Scientist: The target is the CheY-P phosphatase CheX from Bacillota: MDVKYINPFMQSFINVMPQIGFTNVKKEGISMKDKNIESKGIAINVGIVGDIRGNIVYVMDEESGKKIASKMMMGFPVEELNEMAQSAISELTNMLTANASTNFFNEGININISTPTLIYGEEIQIKMNSNQVLCIQLSADDIPIEIDIAFDNISL

The starting minibinder is: MSYWDGFEVRDFEDDGLRLRIKVEEEGDRAIVLAFIYDERRNFLRKMLFEVSLDYSFEEIERIVRGR

Colleague: Every structure and outcome here is a computed prediction, with no binding measurements behind it.

Scientist: If we introduce K46R on the binder's strand 4, should we expect an improvement?

Colleague: No, expect no meaningful change. Lysine hydrogen-bonds to the backbone of target I20 and rests against M72 and M74. Arginine keeps that bond, adds another to the target's K71 backbone, and trades packing on M72 for I20. The start remains the working design.

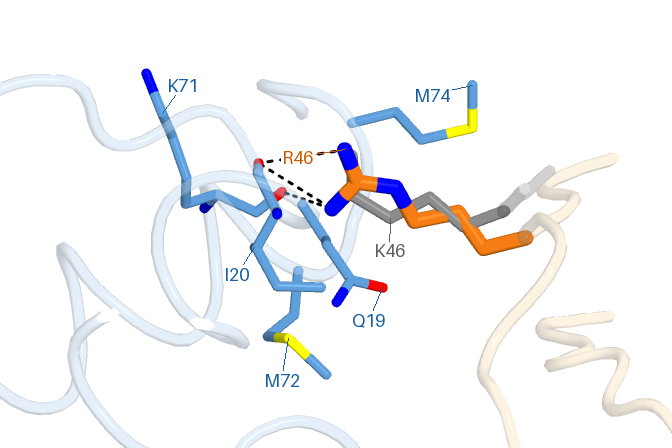
K46R beside target Q19, I20, K71, M72 and M74, with the old side chain gray, the new one orange and target residues blue. The close-ups each come from a single predicted structure, whose polar contacts are dashed; the description keeps to bonds found in a majority of the models.

Scientist: Consider R20Y on strand 2. Does it raise, lower or preserve binding?

Colleague: It sharply lowers predicted binding. Binder R20 forms a salt bridge with target E91, and with tyrosine no reliable pose emerges. Losing the positive charge opposite that glutamate is a likely cause.

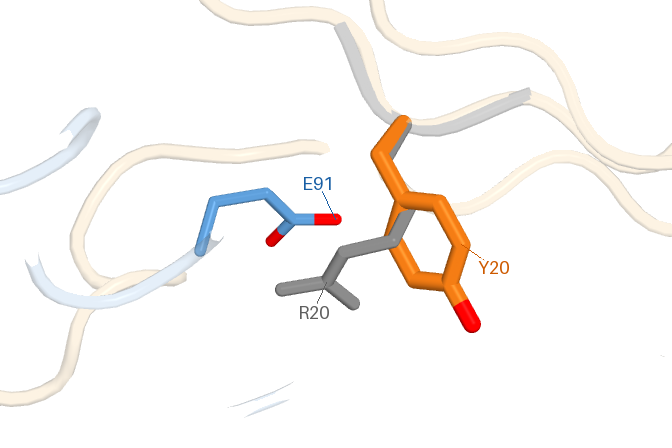
R20Y laid onto the earlier pose, beside target E91.

Scientist: If F43H in a loop and L48Y on strand 4 go in together, is the complex more or less stable?

Colleague: Much less stable in the prediction, with no dependable placement. Binder F43 sits against target Q19, I20 and M95, and binder L48 against target M73, M74 and F76. Both swaps bring polar groups to largely greasy surfaces, but either could be responsible.

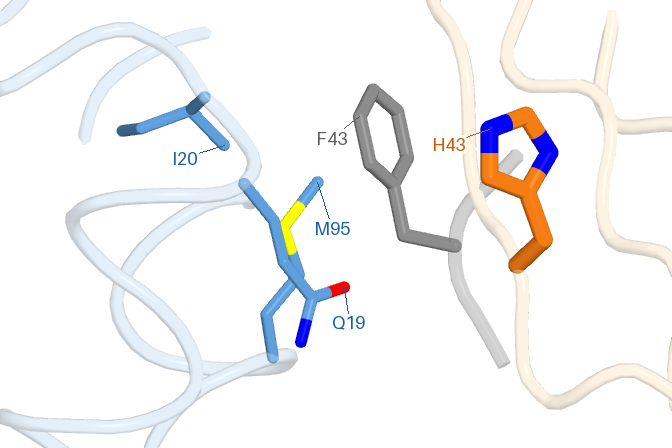
F43H laid onto the earlier pose, near target Q19, I20 and M95.

Scientist: Does K46M give better affinity than the working design has?

Colleague: No, far poorer predicted affinity, and the pose becomes uncertain. Methionine might seem suited to the target's M72 and M74, but it cannot donate a hydrogen bond to the I20 backbone. Lysine and arginine both can, which suggests that a positively charged donor matters here.

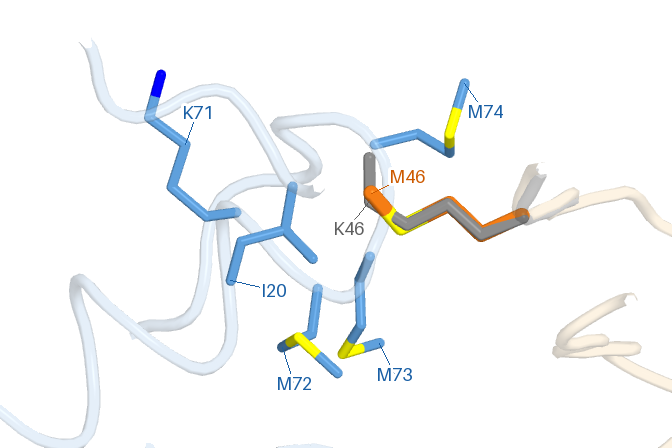
K46M near target I20, K71, M72, M73 and M74.

Scientist: How should K22L, on strand 2, rank against the working design?

Colleague: Above it in predicted binding. Leucine gives up lysine's salt bridge to target E83 but still touches M84 and S87, and a nonpolar side chain plausibly suits that methionine better. Binder F7 also gains target E83 and M84, and binder E24 hydrogen-bonds to target N82, while binder W4 leaves target T115 and P116. K22L joins the working design.

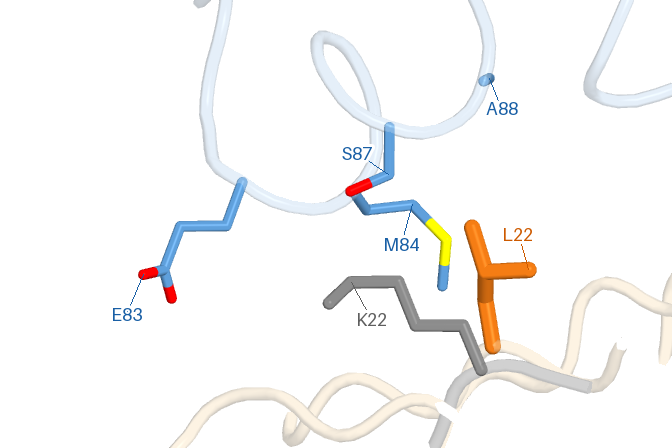
K22L beside target E83, M84, S87 and A88.

Scientist: Suppose the next step is E24N, on the same strand. What happens to binding?

Colleague: It is predicted to weaken greatly. Glutamate bonds to target N82 and lies against M84, whereas asparagine meets target M95 in a different pose. The glutamate's reach or charge may help position the binder.

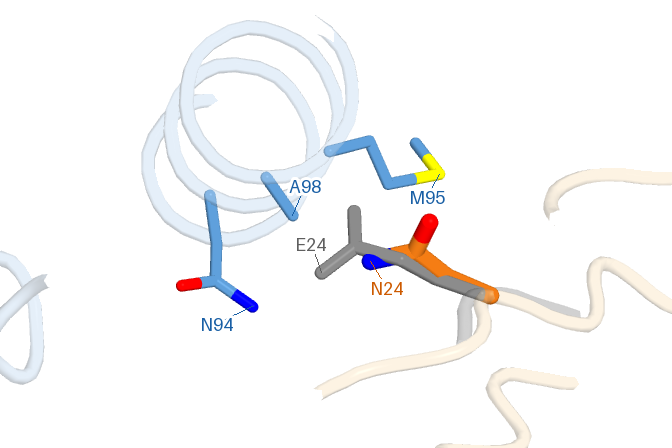
E24N with the old binder laid onto the new pose, near target N94, M95 and A98.

Scientist: If we introduce E26A, further along strand 2, should we expect an improvement?

Colleague: No, expect a steep decline, with no trustworthy pose. Binder E26 has no persistent contact with the target, so the contacts don't explain this.

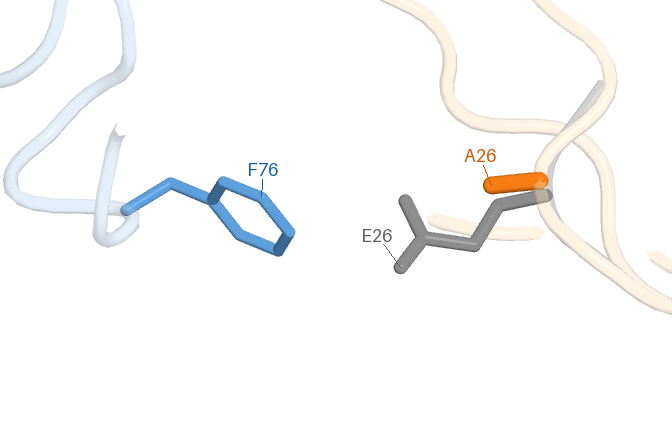
E26A laid onto the earlier pose, with target F76.

Scientist: Consider L22V with E24L. Do they raise, lower or preserve binding?

Colleague: They lower predicted binding a great deal. The shorter valine loses hold of target M84 and S87, while leucine at 24 keeps target M84 but cannot bond to N82. Binder I31 and L48 also lose target F76 and M73, respectively. The two swaps' effects can't be separated.

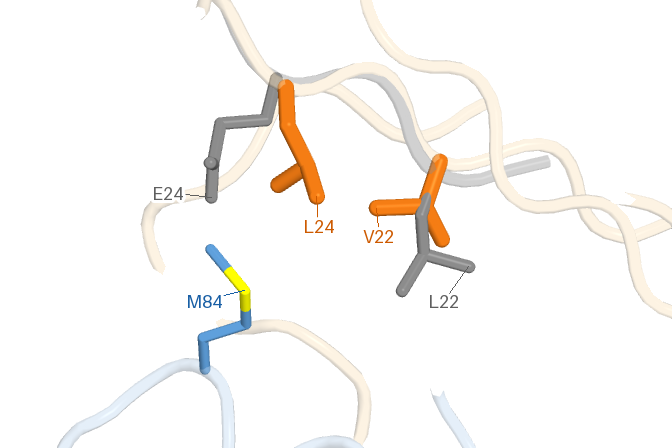
L22V and E24L with the old binder laid onto the new pose, beside target M84.

Scientist: With L22M and E24N, is the complex more or less stable?

Colleague: Far less stable, as modelled. The binder sits differently, with M22 on target M72 and M95 and N24 on target M95, both having left M84. E24N alone already fares badly, so this says little about methionine at 22.

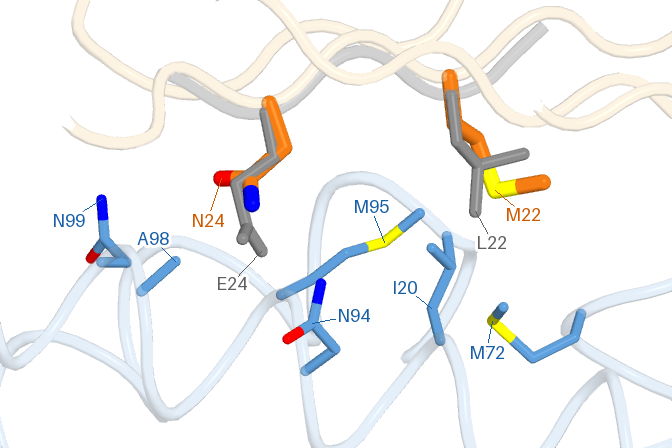
L22M and E24N with the old binder laid onto the new pose, near target residues including M72 and M95.

Scientist: Does K46L give better affinity than the working design has?

Colleague: No, predicted affinity is much poorer, and no convincing pose appears. In the working design, lysine bonds to the target backbone at I20 and K71. Leucine, like methionine, offers only nonpolar packing, which apparently cannot replace those bonds.

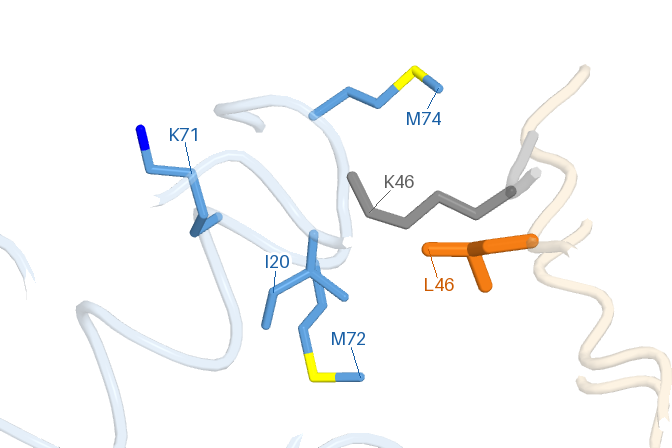
K46L near target I20, K71, M72 and M74.

Scientist: Where does L33F, on strand 3, together with F43L rank?

Colleague: Far below the working design in predicted binding, with its placement unresolved. Binder L33 fits against target M73 and M84, where a ring might be crowded. Leucine at 43 might cover target I20 and M95 less well than phenylalanine. This step isolates neither possibility.

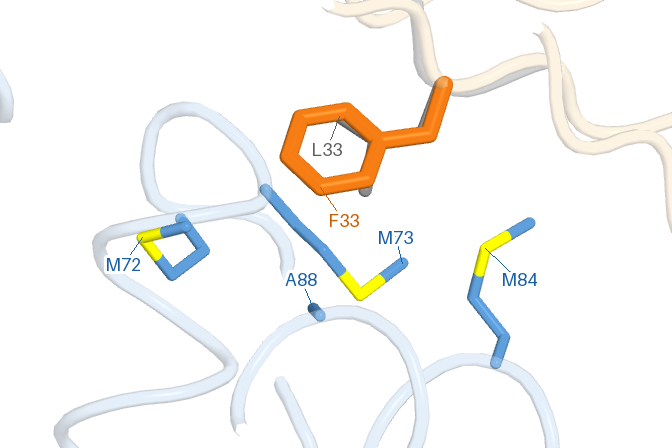
L33F laid onto the earlier pose, among target M72, M73, M84 and A88.

Scientist: Suppose F43M and K46E go in. What happens to binding?

Colleague: Expect it to weaken severely, again without a reliable pose. F43M removes the ring lying on target I20 and M95, and K46E puts a negative charge where lysine bonds to the target's backbone carbonyls. The latter fits the other losses at 46, though both swaps may contribute.

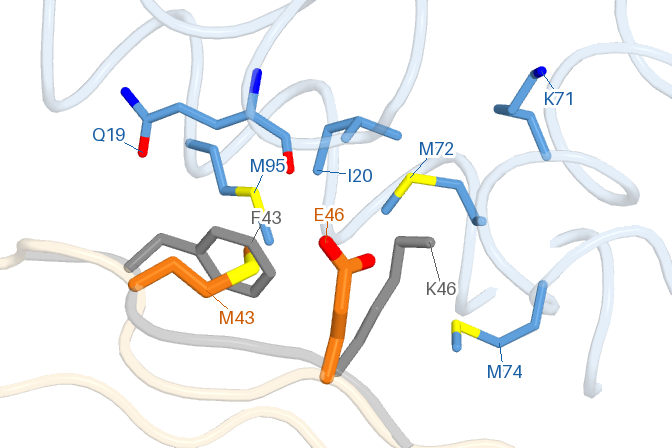
F43M and K46E laid onto the earlier pose, near target Q19, I20, K71, M72, M74 and M95.

Scientist: If we introduce R20S and E24Y, should the binder improve?

Colleague: No, expect a large decline. Serine hydrogen-bonds to target E91 in place of the salt bridge, and tyrosine stays on target M84 without the bond to N82. Both positions still touch the target, so the kind of interaction may matter, at either or both.

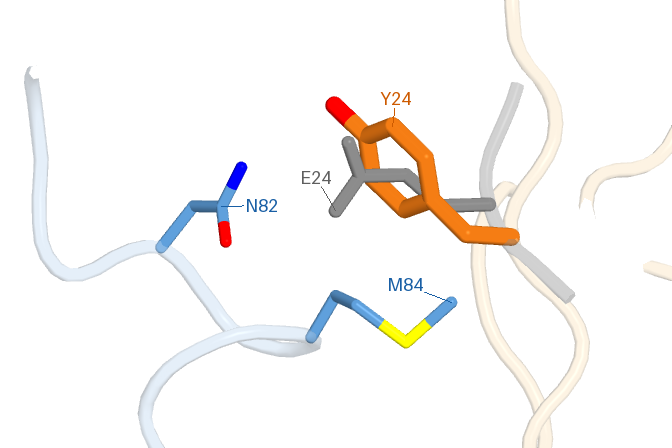
E24Y beside target N82 and M84.

Scientist: Consider E26Y. Does it raise, lower or preserve binding?

Colleague: It greatly lowers predicted binding. Unlike glutamate, tyrosine engages the target, touching A98 and I113 and bonding to the I113 backbone, but in a different pose. Since alanine also fares badly, the charge at binder position 26 may indirectly favor the original arrangement.

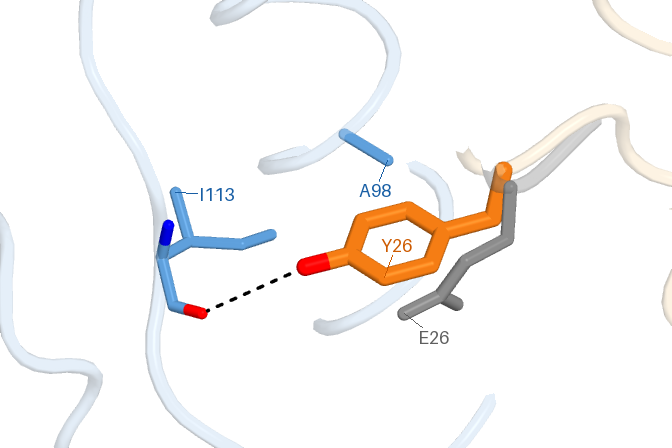
E26Y with the old binder laid onto the new pose, beside target A98 and I113.

Scientist: If R20K goes in, is the complex more or less stable?

Colleague: About equally stable in the prediction. Lysine keeps the salt bridge to target E91 and packs against it, supporting the idea that positive charge is what counts here. The working design retains R20.

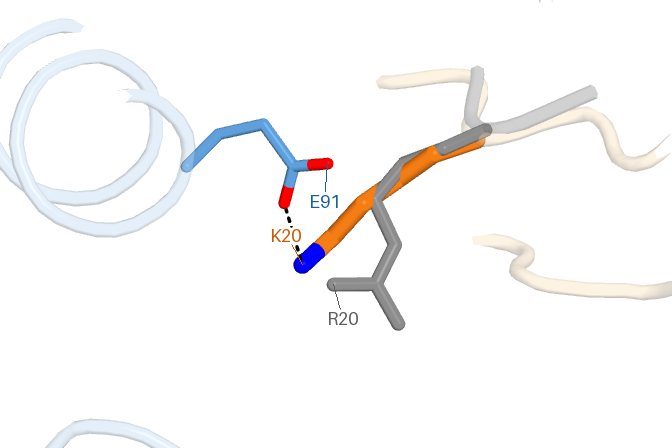
R20K beside target E91.

Scientist: Does Y3N, in a loop, together with K46R give better affinity?

Colleague: Yes, better predicted affinity, and both enter the working design. Arginine keeps the bonds to the target backbone at I20 and K71, and now bonds to the M72 backbone instead of packing on that residue. Neither side chain at binder position 3 holds a target contact. The added bond may help, but K46R alone is neutral in the starting design, so neither swap can take the credit.

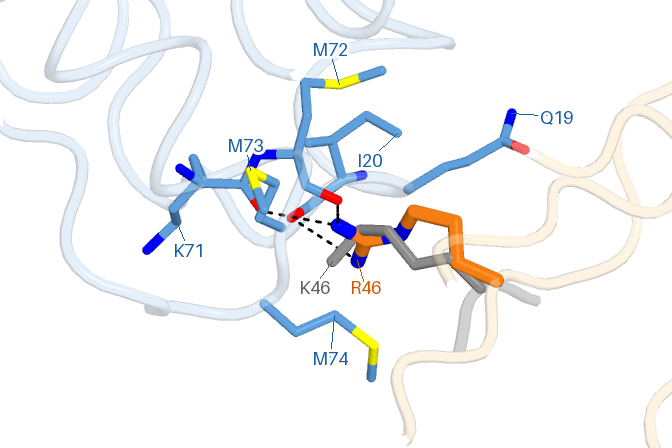
K46R among target Q19, I20, K71, M72, M73 and M74.

Scientist: How should F43Y rank against this working design?

Colleague: Level with it in predicted binding. Tyrosine keeps the ring on target I20 and M95 and also reaches Q19. The hydroxyl seems tolerated without clear benefit, so F43 stays.

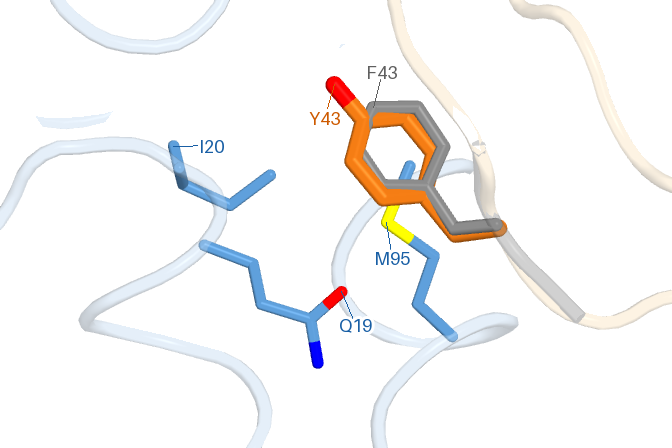
F43Y beside target Q19, I20 and M95.

Scientist: Which design is best overall?

Colleague: The one carrying Y3N, K22L and K46R, which has a confidently modelled interface and is predicted to bind far better than the start: MSNWDGFEVRDFEDDGLRLRILVEEEGDRAIVLAFIYDERRNFLRRMLFEVSLDYSFEEIERIVRGR

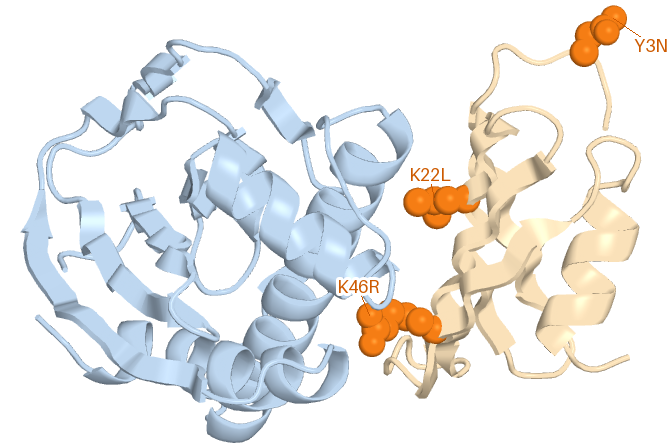
The final complex, with the target pale blue, the binder pale orange and side chains that differ from the start as orange spheres.

Scientist: So what does CheX want from a binder?

Colleague: The predictions favor a nonpolar sheet face over the target's methionine-rich surface. Binder F7, L22 and L33 gather around target M84, binder I31 and L48 meet target F76, and binder F35, Y37 and F43 cover target M95. Leucine is preferred to lysine at 22, and phenylalanine or tyrosine serves at 43. The case for the other positions rests on contacts or paired swaps.

Around that face, they favor polar anchors on the binder: arginine or lysine at 20 for target E91, glutamate at 24 for target N82, and arginine or lysine at 46 for the target backbone at I20 and K71.

They disfavor nonpolar side chains at 46, removing the charge at 20 or 24, and replacing binder E26 with alanine or tyrosine, even though that glutamate has no steady partner on the target.